The target is a DUF6673 domain-containing protein from Lachnospiraceae, possibly a single domain of it.

Target sequence: MKQIKVKILGVELESPLLNPEIAKHYEEGLLTVVKKSHQAQTCKSNSESIKMMCSSVIEFIDDVFGAGSAKRVLGDDTDLLTCLDAFEELSEIYEKQVNLLIEEKYEQVKKKAEIKDGN

Starting binder sequence: NRELLRRFKRVLEEYIEILEELIEELEEEPEDNSEEIERVETAIELAEEAIEAINANPEANMWDLIPYSLVVIYAGSIIRQTTGLLRYQRRAQ

In silico complex, binder last:
Amino acid sequence: MKQIKVKILGVELESPLLNPEIAKHYEEGLLTVVKKSHQAQTCKSNSESIKMMCSSVIEFIDDVFGAGSAKRVLGDDTDLLTCLDAFEELSEIYEKQVNLLIEEKYEQVKKKAEIKDGN
Amino acid sequence: NRELLRRFKRVLEEYIEILEELIEELEEEPEDNSEEIERVETAIELAEEAIEAINANPEANMWDLIPYSLVVIYAGSIIRQTTGLLRYQRRAQ
């Protein structure tokens, strides 16, 4: 599968983001983080609430980019604000980073079609 | 925080209008868009639930604001993904 490189919080990650199963993990992961943030409102302590939300972002990154990816982006010790920044960047990766690659491929195909009619 | 809650509500209301229009556009296309329609409907449901929560408890604390902000981010992502899908489908016609 073709690996696609993206940056999250300045860290380069790669994943086969145009593979259907990975794209499904991404879609499900976005929704799961939102649902976990709602569940975190019922935690007994701020520490538990922060842990639940951070864990959901860590799991999301690792599900899409592979084990150890969240540690590279967030470090060994992370915090809620860093995790929320990562989530926002993650929500934008297809629009801002992946679709540019698709558009570049499309332009290459168009150029080949124009050249073949040179006669 | 009350001003921030008003901003979240207004953004969510605008997003719901856009999402509802996107469902109509998806239904007009010849493709089977049922999975995308389900994702758009989920985003609407989350946005409506957030608005109801804001209305029911207008004295938000900082912890209440986090789920609302994530709903805004998620719904915005669904709008962008769906708009891209429609643009692709229309080019194929």

The structures and the effect of every sequence change were inferred by computational prediction, not measured.

The first step swapped L to Q at positions 46 and 70 of the binder. L46, on helix 2, had only grazed the target's L31 and V34, while L70, on helix 3, lay against its L84 and F87. The modelled interaction became much weaker. Q46 rested on L31, and Q70 kept F87 and hydrogen-bonded to the target's S37 but left L84. A polar amide may have been a poor substitute among these hydrophobic residues, though either swap could have been responsible.

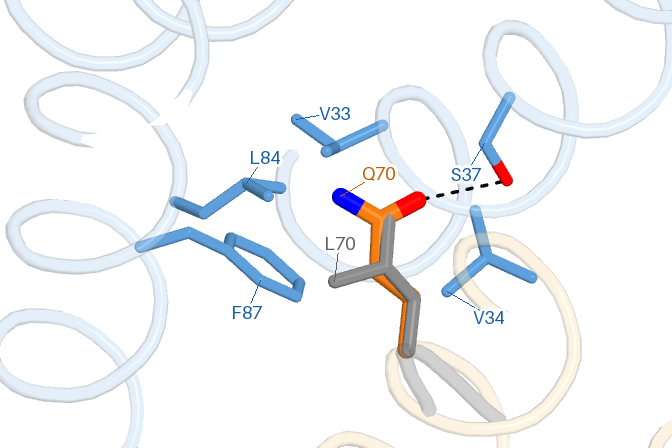
L to Q at position 70 beside the target's S37, L84 and F87, with the old side chain gray, the new one orange and target residues blue. Here and below, any dashes link polar atoms that lie close in one sampled model; some don't hold up in repeat predictions, and the text doesn't count them.

The second step made R to Q at position 39 and R to Y at position 80. Both arginines had formed salt bridges, R39 with the target's E27 and R80 with its E95. The predicted interaction weakened sharply. Q39 still hydrogen-bonded to E27 and Y80 leaned on E95, but neutral side chains cannot pair charges, which probably accounted for the loss.

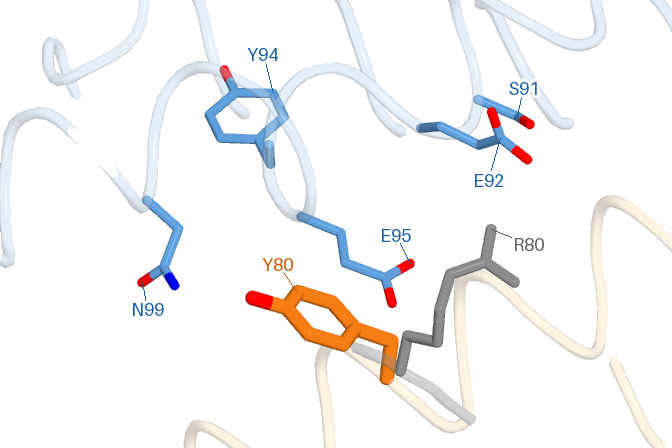
R to Y at position 80, with the target's S91, Y94 and E95.

Next came L to A at position 70 and Y to F at position 74. The leucine had touched the target's L84 and F87, and the tyrosine had covered its L30, L31 and V34. This left a far weaker modelled interaction. F74 kept the tyrosine's partners, whereas A70 reached only V34, and the binder's W63, D64 and I66 each lost contact with a partner. Shortening position 70 seemed the likelier cause, although the missing hydroxyl could also have mattered.

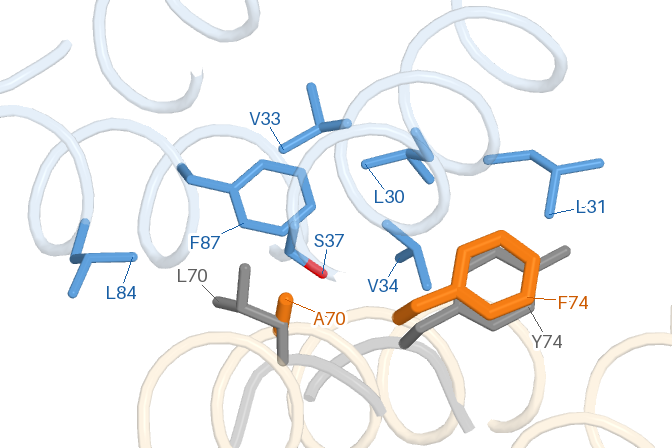
L to A at position 70 and Y to F at position 74, among the target's L30, L31, V34, L84 and F87.

The fourth step paired L to W at position 46, at the fringe of the target's L31 and V34, with R to Y at position 80, the partner of its E95. The modelled interaction got weaker. W46 spread over the target's L31, V34, K35 and H38, and Y80 met Y94 and E95. The added surface apparently did not make up for losing the salt bridge, along with the hydrogen bond from the binder's W63 to the target's N46.

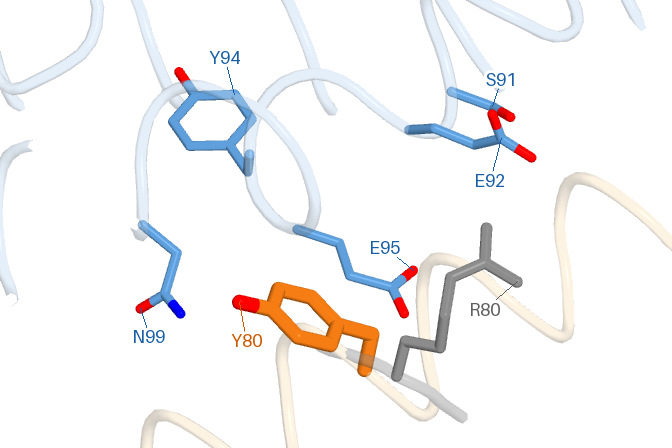
R to Y at position 80, near the target's Y94 and E95.

Methionine was then tried twice, as R to M at position 39 and L to M at position 70, replacing the charge partner of the target's E27 and the leucine on its L84 and F87. Predicted binding fell steeply. M70 kept both partners and added S37, while M39 touched E27 without a salt bridge. The lost charge was the more visible explanation, but methionine's flexibility at 70 may also have cost something.

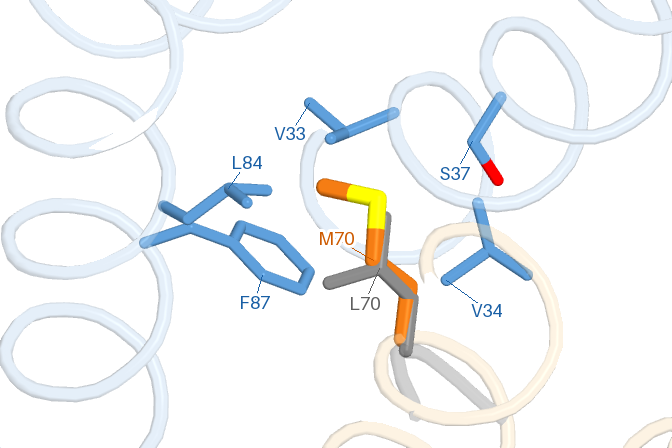
L to M at position 70, with the target's S37, L84 and F87.

The sixth step swapped V to F at position 71 and R to K at position 91. The valine had scarcely reached the target's V34, and the arginine had rested on its Y106. The result was a much weaker modelled interaction. F71 settled against the target's V34 and H38, but K91 found no stable partner. Positive charge alone evidently did not hold Y106, and the new ring may also have been too bulky.

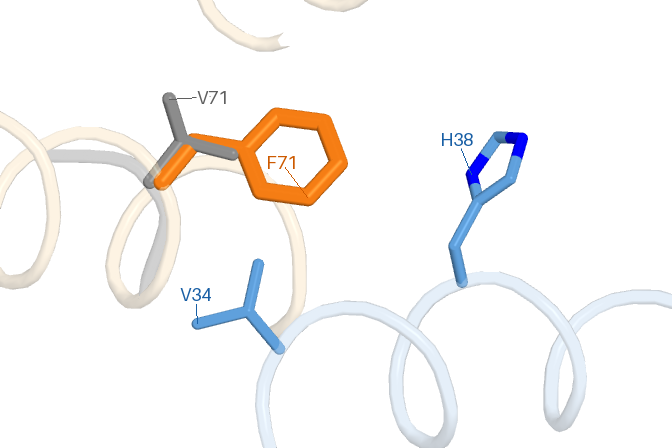
V to F at position 71, beside the target's V34 and H38.

R to Y at position 39 was then combined with I to H at position 73. R39 had paired with the target's E27, and I73 had sat against its F87 and E88. The predicted interaction dropped a long way. Y39 hydrogen-bonded to E27 without a charge, and the more polar H73 kept E88 but lost F87. Either loss might have outweighed a new hydrogen bond from the binder's R80 to the backbone of the target's S91.

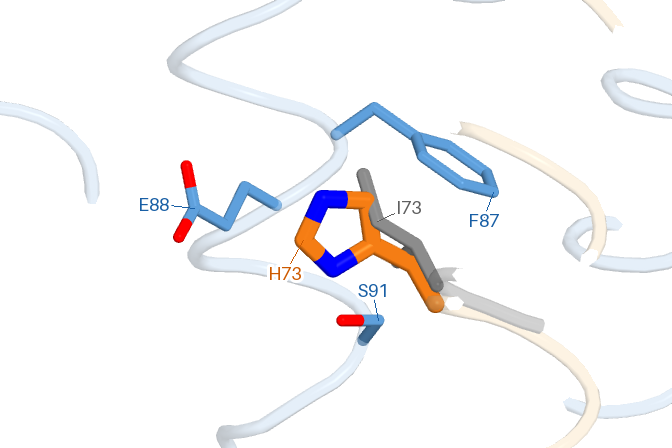
I to H at position 73, with the target's F87, E88 and S91.

The eighth step was a single swap, R to M at position 91, where the arginine had lain on the target's Y106. The modelled interaction got stronger, and this design became the incumbent. M91 stayed against Y106 and added a backbone hydrogen bond to it. Methionine is long, uncharged and well suited to lying on aromatic rings, so it may have seated this end of the binder better.

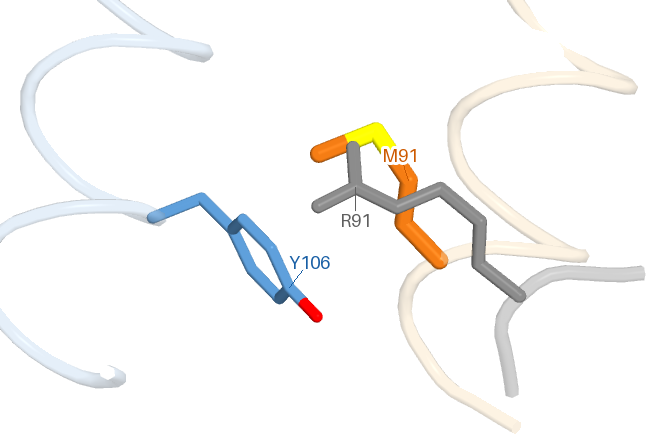
R to M at position 91, next to the target's Y106.

The new incumbent received L to W at position 70, over the target's L84 and F87, and M to L at position 91, on its Y106. The modelled interaction was greatly weakened. W70 kept its partners and reached the target's V33, S37 and V57, but the binder's I66 shifted off L84 and its P67 left H38, suggesting crowding. The shorter, branched L91 no longer held Y106.

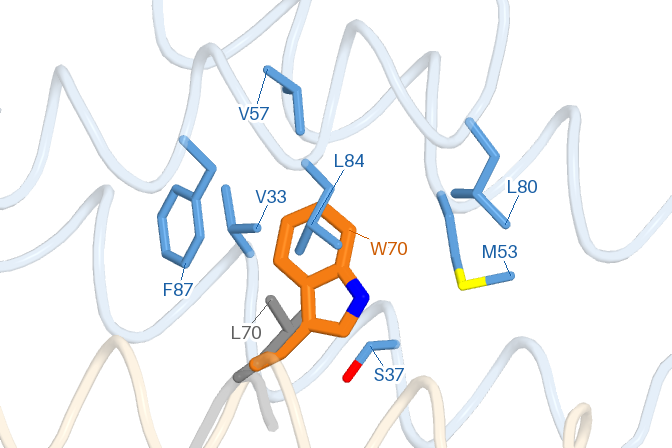
L to W at position 70, among the target's V33, S37, V57, L84 and F87.

The tenth step changed E to D at position 35, a helix 2 residue with no lasting target contact. The predicted interaction was essentially unchanged, and the incumbent stayed. D35 made no stable contact either, as might be expected of a conservative swap away from the interface.

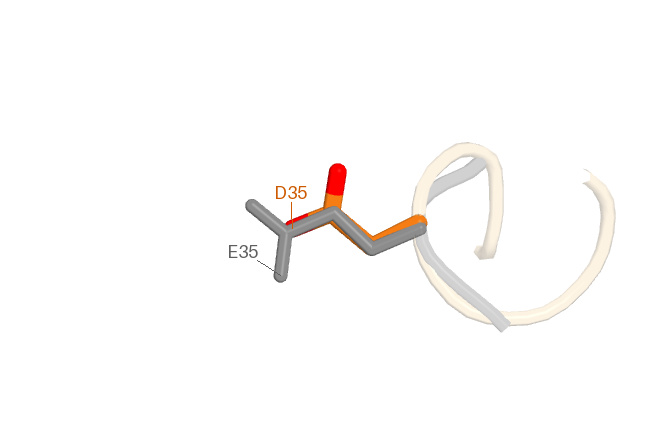
E to D at position 35, with no target residue near enough to draw.

Then came D to K at position 64 and R to K at position 80. D64 had hydrogen-bonded to the target's Q41, and R80 had paired with its E95. Modelled binding weakened. K80 preserved the salt bridge, but K64 only brushed Q41, which gained a backbone hydrogen bond with the binder's W63. The cost may have come from losing the aspartate's bond, or from lysine gripping a carboxylate less well than arginine.

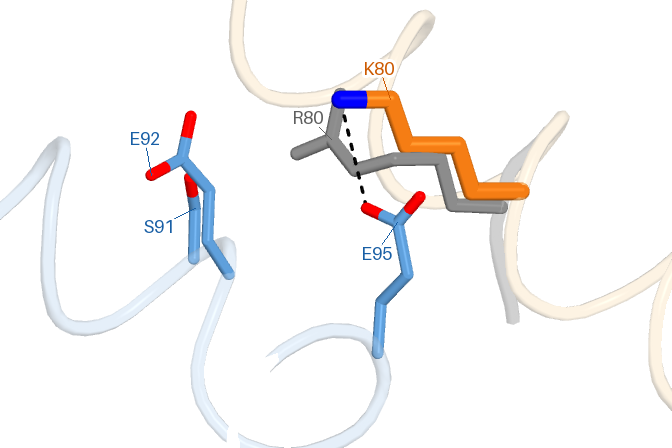
R to K at position 80, with the target's S91, E92 and E95.

The twelfth step introduced L to D at position 70 and Y to D at position 74, which between them had covered the target's L30, L31, V34, L84 and F87. The predicted interaction became far weaker. The binder could not be placed reliably, so there were no new contacts to interpret. Burying short, charged side chains against so hydrophobic a surface was probably too costly.

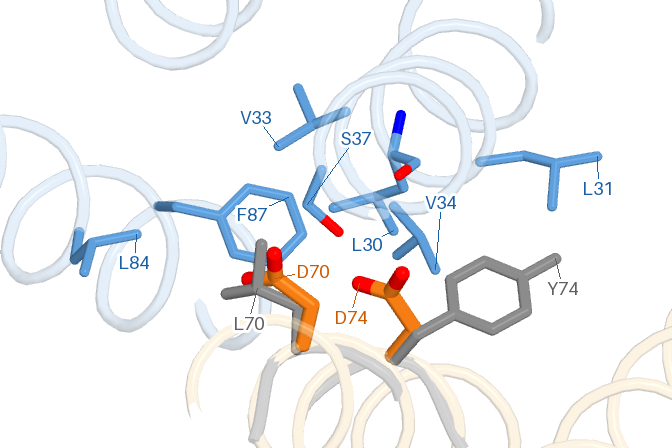
L to D at position 70 and Y to D at position 74, overlaid on the earlier design's pose near the target's L30, V34, L84 and F87.

R to Y at position 80 returned, now with Q to H at position 81. R80 had bridged to the target's E95, while Q81 had skimmed its Y26, E27 and L30. The modelled interaction weakened severely. Y80 touched E95 and H81 met the target's Y94. The missing salt bridge was again a plausible cause, although the tyrosine was never tested alone.

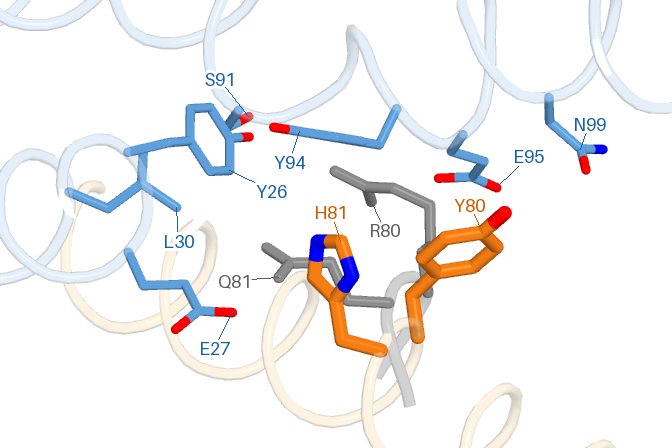
R to Y at position 80 and Q to H at position 81, with the target's Y26, E27, Y94 and E95.

The fourteenth step swapped P to Y at position 67 and R to K at position 90. The proline had sat against the target's S37, H38 and Q41, and the arginine had no steady partner. The modelled interaction strengthened, and both swaps entered the incumbent. Y67 kept the same partners and K90 remained unengaged, while the binder's W63 traded packing against the target's N46 for A40, Q41 and S49. Tyrosine offers a broader surface and restores the backbone NH that proline lacks in a helix, which may have helped, but the pairing left the credit unresolved.

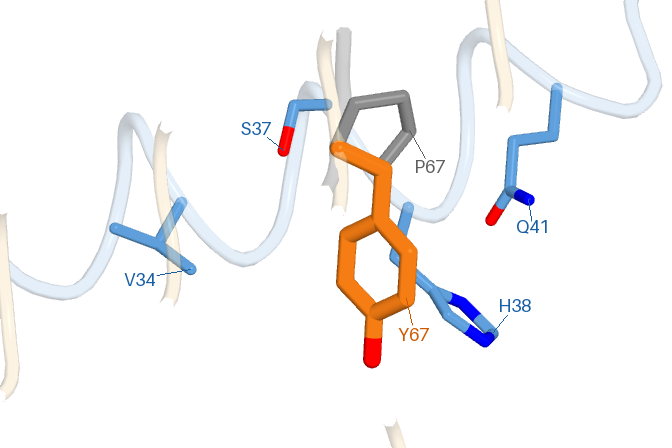
P to Y at position 67, beside the target's S37, H38 and Q41.

That design was given L to V at position 70, on the target's L84 and F87, and Y to R at position 74, on its L30, L31 and V34. Predicted binding held about level, and neither swap was kept. V70 left L84 but touched the target's V33, V34, S37 and F87, and R74 retained the tyrosine's partners, presumably through its long aliphatic stem. The binder's R87 gained a salt bridge to the target's E103, while its T42 lost L31, so gains and losses may have cancelled.

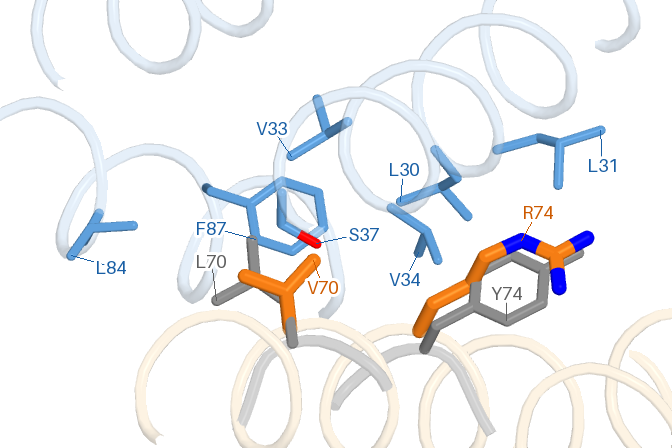
L to V at position 70 and Y to R at position 74, among the target's L30, L31, V33, V34 and F87.

Another step made D to L at position 64, which had hydrogen-bonded to the target's Q41, and L to K at position 70, over its L84 and F87. The modelled interaction got weaker. L64 met Q41 through packing and a backbone hydrogen bond. K70 kept the leucine's partners and added V33 and S37, but the binder's W63 and I66 rearranged. Lysine's stem probably imitated leucine in part, at the price of bringing a charge to a hydrophobic patch.

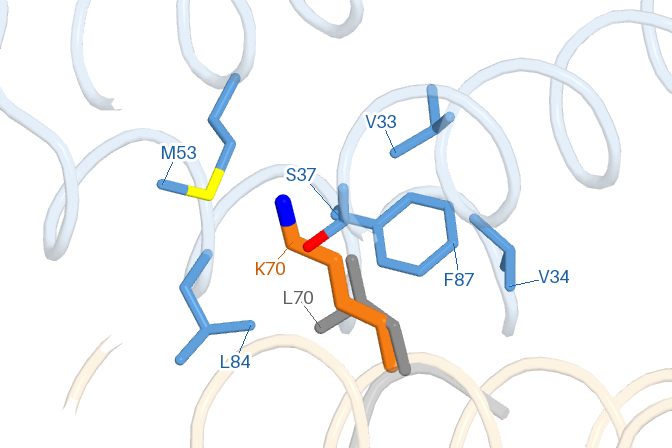
L to K at position 70, with the target's V33, S37, L84 and F87.

The best design was therefore the one from the fourteenth step, carrying P to Y at position 67, R to K at position 90 and R to M at position 91. Its modelled interaction was far stronger than the starting binder's, and its interface was confidently predicted.

Final binder sequence: NRELLRRFKRVLEEYIEILEELIEELEEEPEDNSEEIERVETAIELAEEAIEAINANPEANMWDLIYYSLVVIYAGSIIRQTTGLLRYQKMAQ

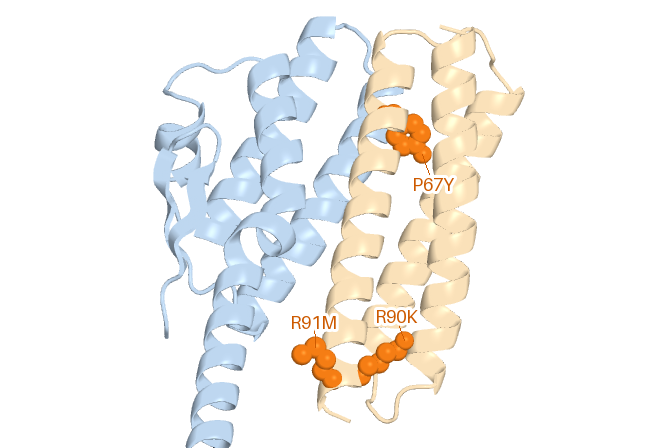
The final complex, with the target pale blue, the binder pale orange and side chains that differ from the start as orange spheres.

For this target, the predictions favored a binder that laid a largely hydrophobic face of helix 3 across the target's helices. The binder's W63 sat among the target's A40, I50, M53 and L80, its I66, L70 and I73 covered L84 and F87, and its Y74 covered L30, L31 and V34. Position 70 suited a medium, branched hydrophobic side chain: leucine, or valine when accompanied by arginine at 74. Tyrosine was favored at 67, against the target's H38 and Q41, and methionine at 91, against its Y106. Around this core, the predictions favored arginines at binder positions 39 and 80 for the target's E27 and E95, and aspartate at 64 for its Q41.

The designs predicted to bind less well removed those charge pairs, put lysine or leucine at 91, or made position 70 tiny, bulky, polar or charged. These warnings all came from paired swaps, so they were less certain than the gain from methionine at 91. Extra contacts alone, such as those from large rings at binder positions 46, 70 and 71, were no guarantee of a stronger modelled interaction.